The target is a calcium:proton antiporter from a Deltaproteobacteria bacterium.

Target sequence: MTSHQPKKAEDWVERAKAFCTATGKEIAMAEFTNPRGQFVQNQQYIFVLDMEANMLAHGMNQLFVGKNFMEVKDITGKKFVKEIVNMAREKGAGWIEYNWSDPIAKKTLPKTLYFEKVDNMIICCGTYRETPDASELDLL

Starting nanobody, numbered sequentially along the chain like the target: QVQLQESGGGLVQAGGSLRLSCVASGRTPGIEAMVWFRQAPGKERKFVAAIHRKIKFYAESVKGRFTISRDNAKNTVHLQMNSLKPEDTAVYYCHSKLRGTDEYYWGKGTQVTVSS

Folding the sequences together gives this model.
Amino acid sequence: MTSHQPKKAEDWVERAKAFCTATGKEIAMAEFTNPRGQFVQNQQYIFVLDMEANMLAHGMNQLFVGKNFMEVKDITGKKFVKEIVNMAREKGAGWIEYNWSDPIAKKTLPKTLYFEKVDNMIICCGTYRETPDASELDLL
Amino acid sequence: QVQLQESGGGLVQAGGSLRLSCVASGRTPGIEAMVWFRQAPGKERKFVAAIHRKIKFYAESVKGRFTISRDNAKNTVHLQMNSLKPEDTAVYYCHSKLRGTDEYYWGKGTQVTVSS
């Protein structure tokens, strides 16, 4: 549990921002949500929230699109999406850490997320501090 | 007012190459981004390639065959299309965002036809 890739997450968000600016919101959200698209690679993906914590795009689970995550908690009770929205509103961009547990693997893995506000959207990309189980990546 | 003009389309045999250009004309504050889309008859319009500043994007179906580039100071973007396949047949549209606005503009399209 020693590897961390903050540069990769920031680079992915920068590319996603650039794509959204280039194509406009509707086309960008569809591409981010495409599991075979350019923004899903080796378990790395983009998800996008609006300022009310509704999911606008998700690279690994399109069933999340349209659902609200404001009150979702990690295993420690942290409402990490609410924090993302609050930090994006106040500071525009940042990092957040939350704990993740898989009942099958019986592991708690720290997940670090980079996010950046673009207009009224928040573009997010996560990293892990160790090699995650693929099922854990599918949850958010 | 900005107008986008595509050129360079045509008929080419499979395996051949074409170079598309998109020129922005009129009094413009500058192009922030340029995107190529294509639309085959009866199909939805699909993303092909984009350039924003120094960052280039390609659809998986064209990676390694198509190259997007920007000519210096000419408000012109090119799409070099190599190793063309019949499935590349479509009308190609350029789509541009102007710097400093939320406005996006579409060109009228140029036909690319790749025969077997």

All structures and effects on binding described here are computed, and none has been tested by experiment.

The first step, K97Q, is predicted to be severely damaging. In the starting nanobody, K97 of CDR3 rests against T21 in a target helix, and with glutamine in its place the complex can no longer be modeled with confidence. Glutamine is shorter and uncharged, so either the reach or the charge of lysine may matter. The starting design remains the parent sequence.

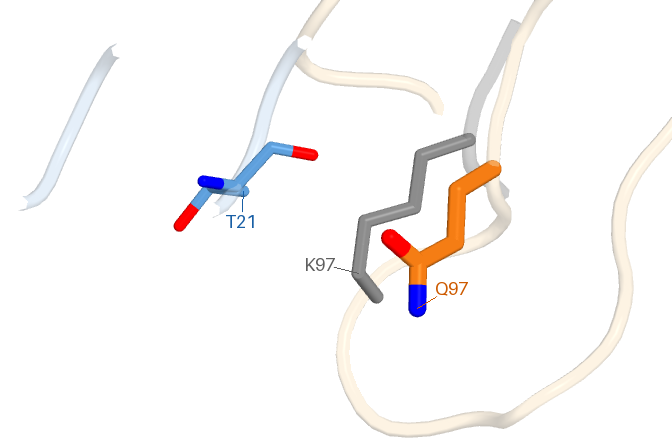
K97Q beside target T21, with the old side chain in gray, the new one in orange and target residues in blue. Only one of the repeated predictions is pictured each time, with dashes for its possible hydrogen bonds; the text goes by what most predictions agree on, which may be fewer bonds.

With Y104Q, the nanobody is expected to be a much weaker binder. Y104, also in CDR3, hydrogen bonds to the backbone of target T21 and lies against T23 and G24, where the helix gives way to a loop. The glutamine variant has no reliable binding mode. An amide can donate hydrogen bonds, but it probably lacks the reach and broad surface of tyrosine.

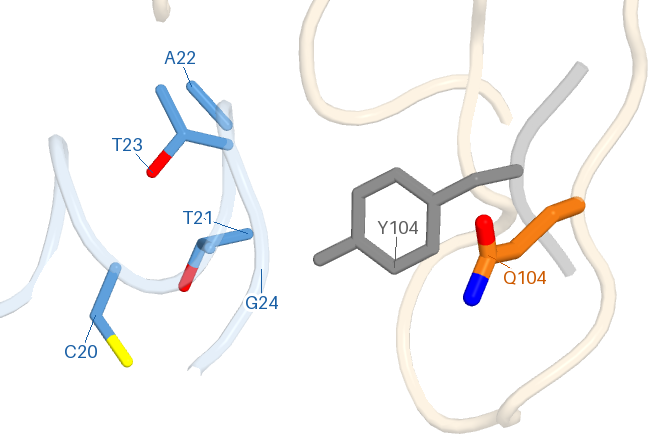
Y104Q with target residues C20 through G24.

F57L, in CDR2, is predicted to be tolerated, with little change in binding. F57 spans R15, A18 and F19 on the target helix and Q38 and F39 in a target loop. Leucine keeps the helix contacts and gives up the loop, while the binder's F47 picks up target Q38 and its I55 meets target E14. These gains may offset the smaller side chain. Without a clear advantage, the edit is not carried forward.

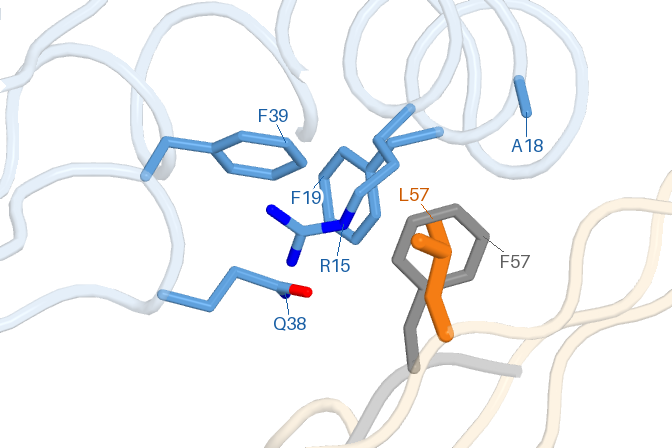
F57L with target R15, A18, F19, Q38 and F39.

Y104D gives a far poorer predicted binder, with no dependable placement on the target. Aspartate is much shorter than tyrosine and normally cannot donate a hydrogen bond to the backbone of target T21. The C-terminal end of a helix also exposes carbonyl oxygens, which would make poor neighbors for a negative charge.

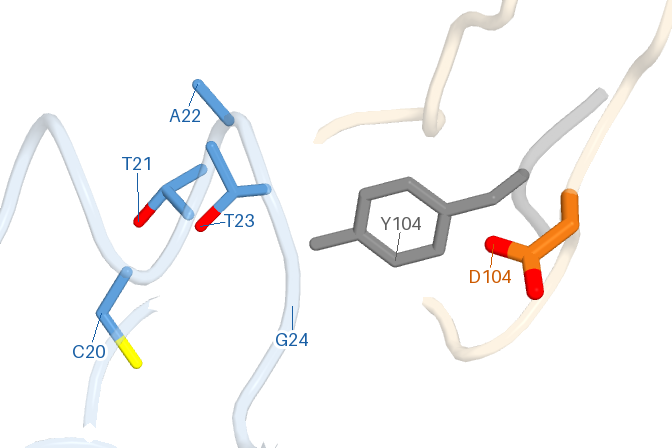
Y104D near the target segment from C20 to G24.

The H52R variant is predicted to bind much more weakly. H52 of CDR2 sits against target A18 and T21, small residues on the same face of the helix. With arginine, the arrangement of the two proteins becomes uncertain. A plausible reading is that this close approach leaves little room for a long, charged side chain.

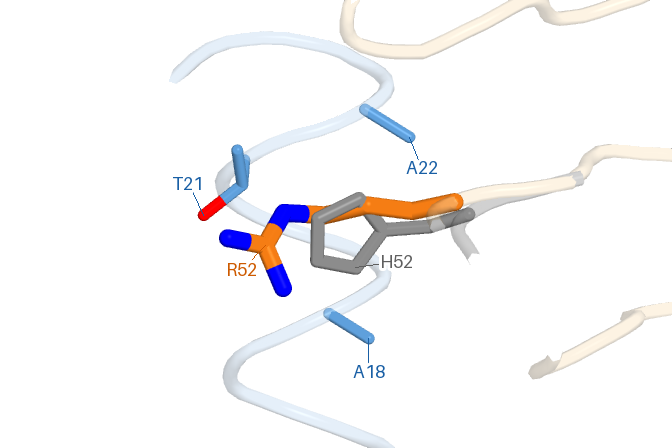
H52R with target A18, T21 and A22.

K97G is expected to yield a far weaker binder. Glycine removes the side chain that meets target T21 and may make CDR3 more flexible, and no convincing complex results. Together with K97Q, this suggests that lysine contributes more than its modest contact implies, although the contacts do not reveal how.

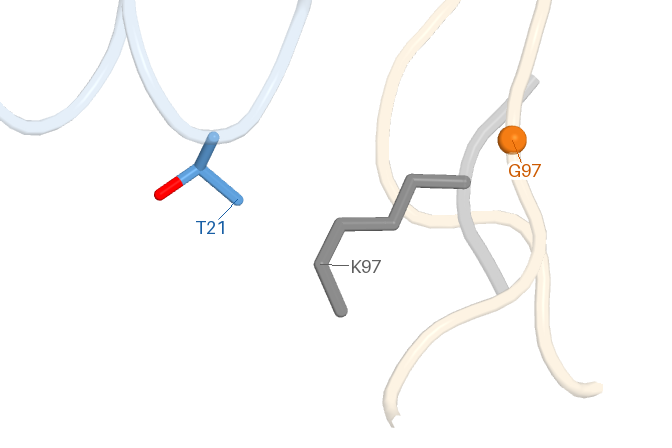
K97G next to target T21.

The next step, F57Y, is predicted to be highly damaging. It adds only a hydroxyl to the ring that lies among target R15, A18, F19, Q38 and F39, yet the model loses any well-defined bound position. Since leucine is accommodated here, the likely difficulty is the extra length or polarity: a hydroxyl pressed toward nonpolar groups may clash, or lose its water without finding a new partner.

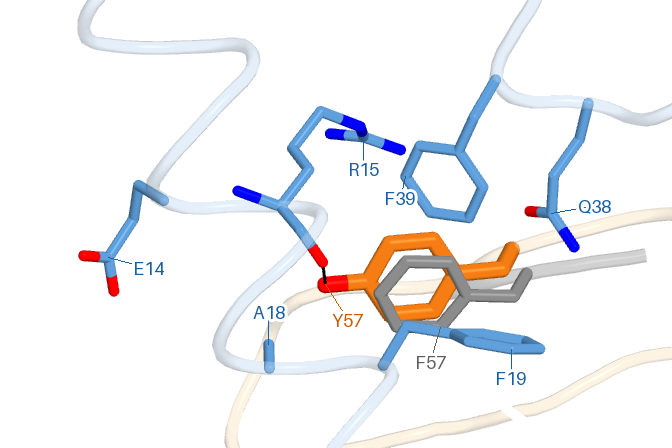
F57Y among target E14, R15, A18, F19, Q38 and F39.

A50D makes the nanobody a much poorer predicted binder. A50 of CDR2 only grazes target A22, but the aspartate variant cannot be placed reliably on the target. A light contact need not mean spare room, and the larger side chain may force a carboxylate against a methyl group that offers it no compensation.

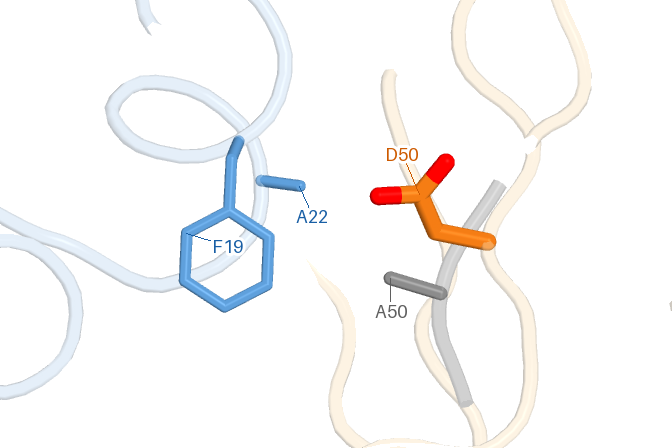
A50D with target F19 and A22.

Y104R is predicted to be advantageous. Arginine gives up the packing of tyrosine against target T23 and G24, but keeps the hydrogen bond to the backbone of T21 and adds bonding to that of A22. Its long side chain ends in a guanidinium group that can donate to neighboring carbonyls at once, and its positive charge should suit the end of the helix. This would also explain why the shorter glutamine and the acidic aspartate fare so differently. The Y104R variant becomes the parent sequence.

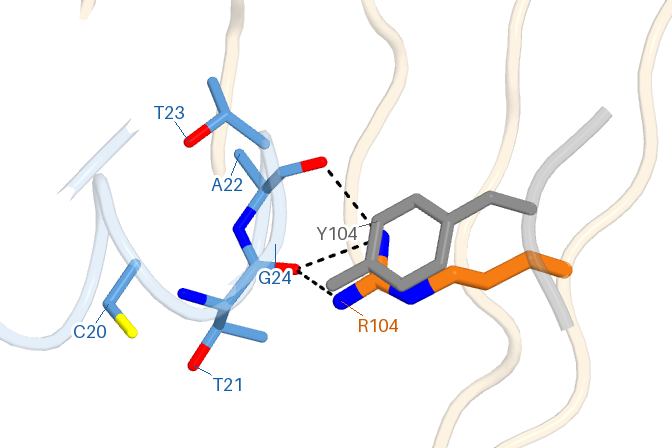
Y104R with target C20, T21, A22, T23 and G24.

Against this new parent, R104K is predicted to bind far more weakly. Lysine preserves the charge, but the modeled complex becomes too uncertain to show any replacement for the bonds to target T21 and A22. Positive charge alone thus appears insufficient, and the reach and planar spread of donors in arginine probably matter. R104 stays.

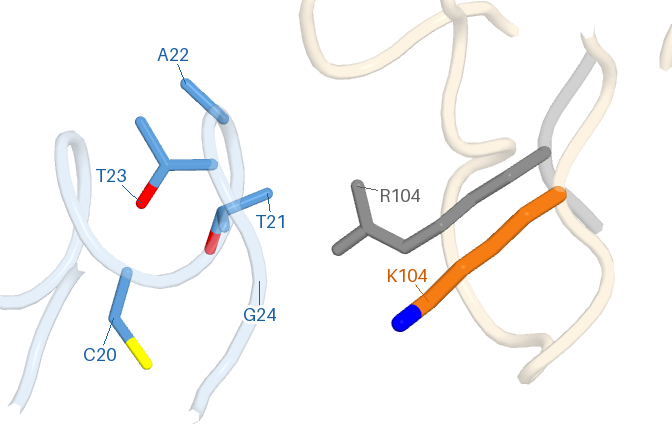
R104K alongside target C20 through G24.

With H52V, the design is expected to be a stronger binder. Histidine contacts target A18 and T21, whereas valine contacts only A18. Elsewhere, the binder's R53 forms a salt bridge with target E14, while its F37 loses target I27 and its R104 loses the bond to A22. A compact, nonpolar residue may let CDR2 settle more comfortably on the helix, consistent with the result for arginine, though the mixed contact changes do not single out a cause. The parent sequence now carries H52V/Y104R.

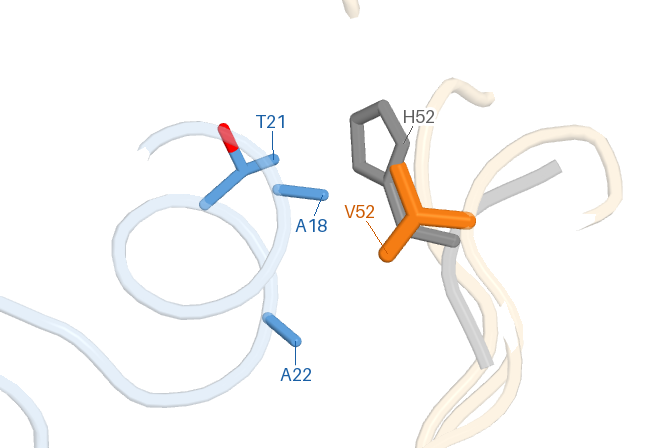
H52V facing target A18, T21 and A22.

F57L, tried again in this background, gives a better predicted binder. Here phenylalanine touches target R15, A18, F19 and F39, and leucine again keeps only the helix residues. Around it, framework residue F37 gains target T23 and I27 and the binder's V52 reaches T21, while its I55 parts from R15. The smaller side chain may allow the whole binding face to sit more snugly. An edit that made little difference earlier can therefore help once other positions have changed. H52V/F57L/Y104R becomes the parent sequence.

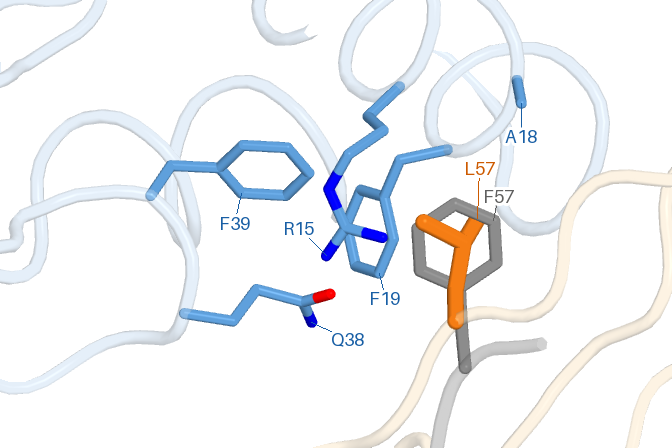
F57L in the H52V/Y104R background, with target R15, A18, F19, Q38 and F39.

H95D is predicted to be damaging, though less so than A50D. H95, at the base of CDR3, just brushes target A22. Aspartate makes no lasting contact with the target, and the binder's F37 loses its hold on T23 and I27. As at position 50, an acid near A22 seems unwelcome, and here it may also disturb the adjacent framework packing. Histidine is retained.

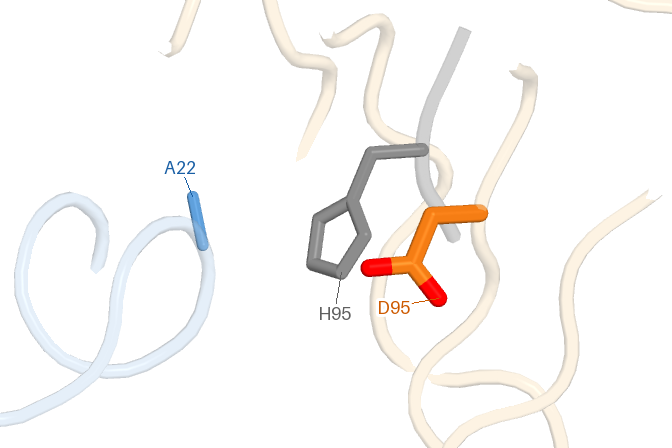
H95D near target A22.

R104P is expected to produce a much weaker binder. Proline has no hydrogen-bond donor to replace the bonds from arginine to the backbone of target T21 and A22, and it makes no persistent contact of its own. Its ring may also distort CDR3. The losses extend across the interface, as the binder's F37 leaves target T23 and its L57 leaves R15, suggesting that R104 helps hold the other contacts in register.

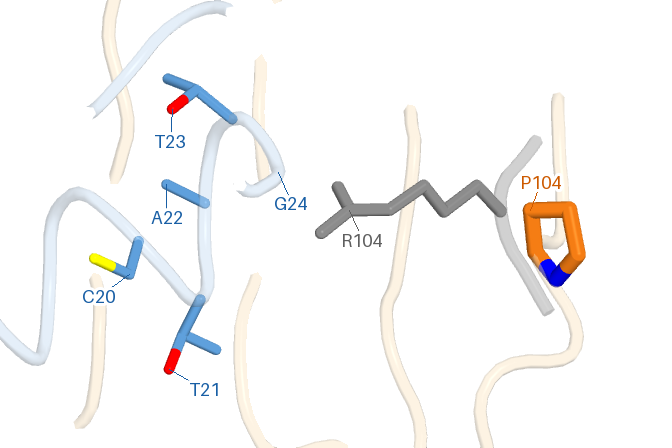
R104P with the target stretch from C20 to G24.

E32Q, in CDR1, is predicted to be tolerated and leaves binding about the same. Glutamate and glutamine both lie against target T21. They are similar in size and shape, so the negative charge appears to contribute little to this contact. The parent sequence keeps E32.

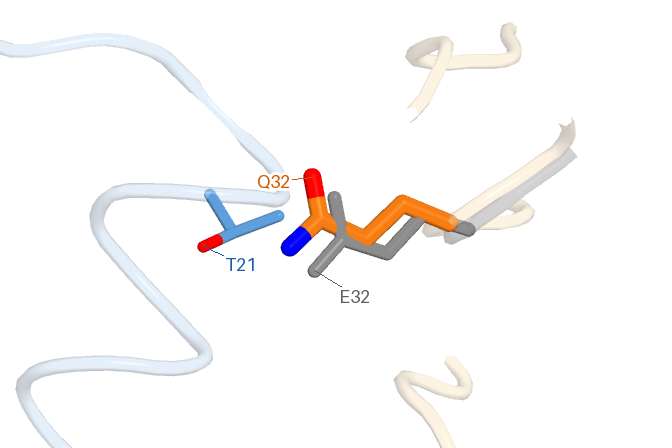
E32Q beside target T21.

The best design overall is H52V/F57L/Y104R. It is predicted to bind much more tightly than the starting nanobody, and its interface is modeled with confidence.

Final sequence: QVQLQESGGGLVQAGGSLRLSCVASGRTPGIEAMVWFRQAPGKERKFVAAIVRKIKLYAESVKGRFTISRDNAKNTVHLQMNSLKPEDTAVYYCHSKLRGTDERYWGKGTQVTVSS

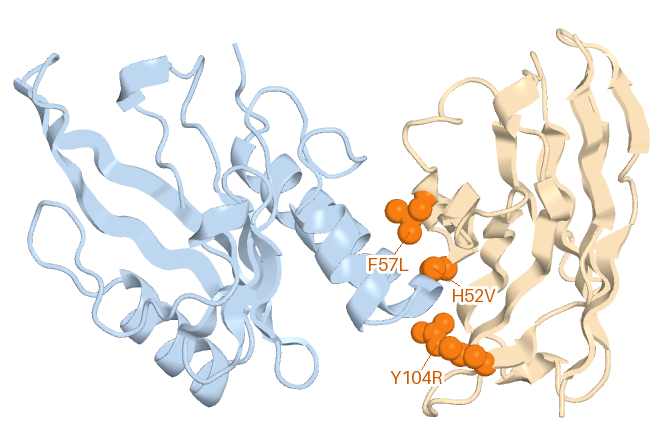
The final complex, with the target in pale blue, the binder in pale orange and the side chains that differ from the start as orange spheres.

The predictions favor a binder that covers the target helix from E14 to T23 with closely fitting, mostly nonpolar side chains and supplies hydrogen-bond donors at its C-terminal end. Arginine is the preferred residue at binder position 104, where it bonds to the backbone of target T21 and A22. Tyrosine is a workable second, whereas lysine, glutamine, aspartate and proline are all strongly disfavored.

In CDR2, the models prefer compact hydrophobic residues: valine at 52 against target A18, T21 and A22, and, in the H52V/Y104R background, leucine at 57 against R15, A18 and F19. Several unedited binder residues complete the modeled interface. I55 lies on target E14 and A18, the backbone of K56 hydrogen bonds to R15, V35 meets A22, and the framework rings F37 and F47 together cover F19, T23 and I27. Binder position 32 accepts either glutamate or glutamine against target T21.

The predictions also argue for keeping the binder's K97, even though it is not among the main contacts of the final model. They weigh against arginine at 52, tyrosine at 57, and aspartate at 50 or 95, where even a slight contact with target A22 marks a position that is sensitive to change.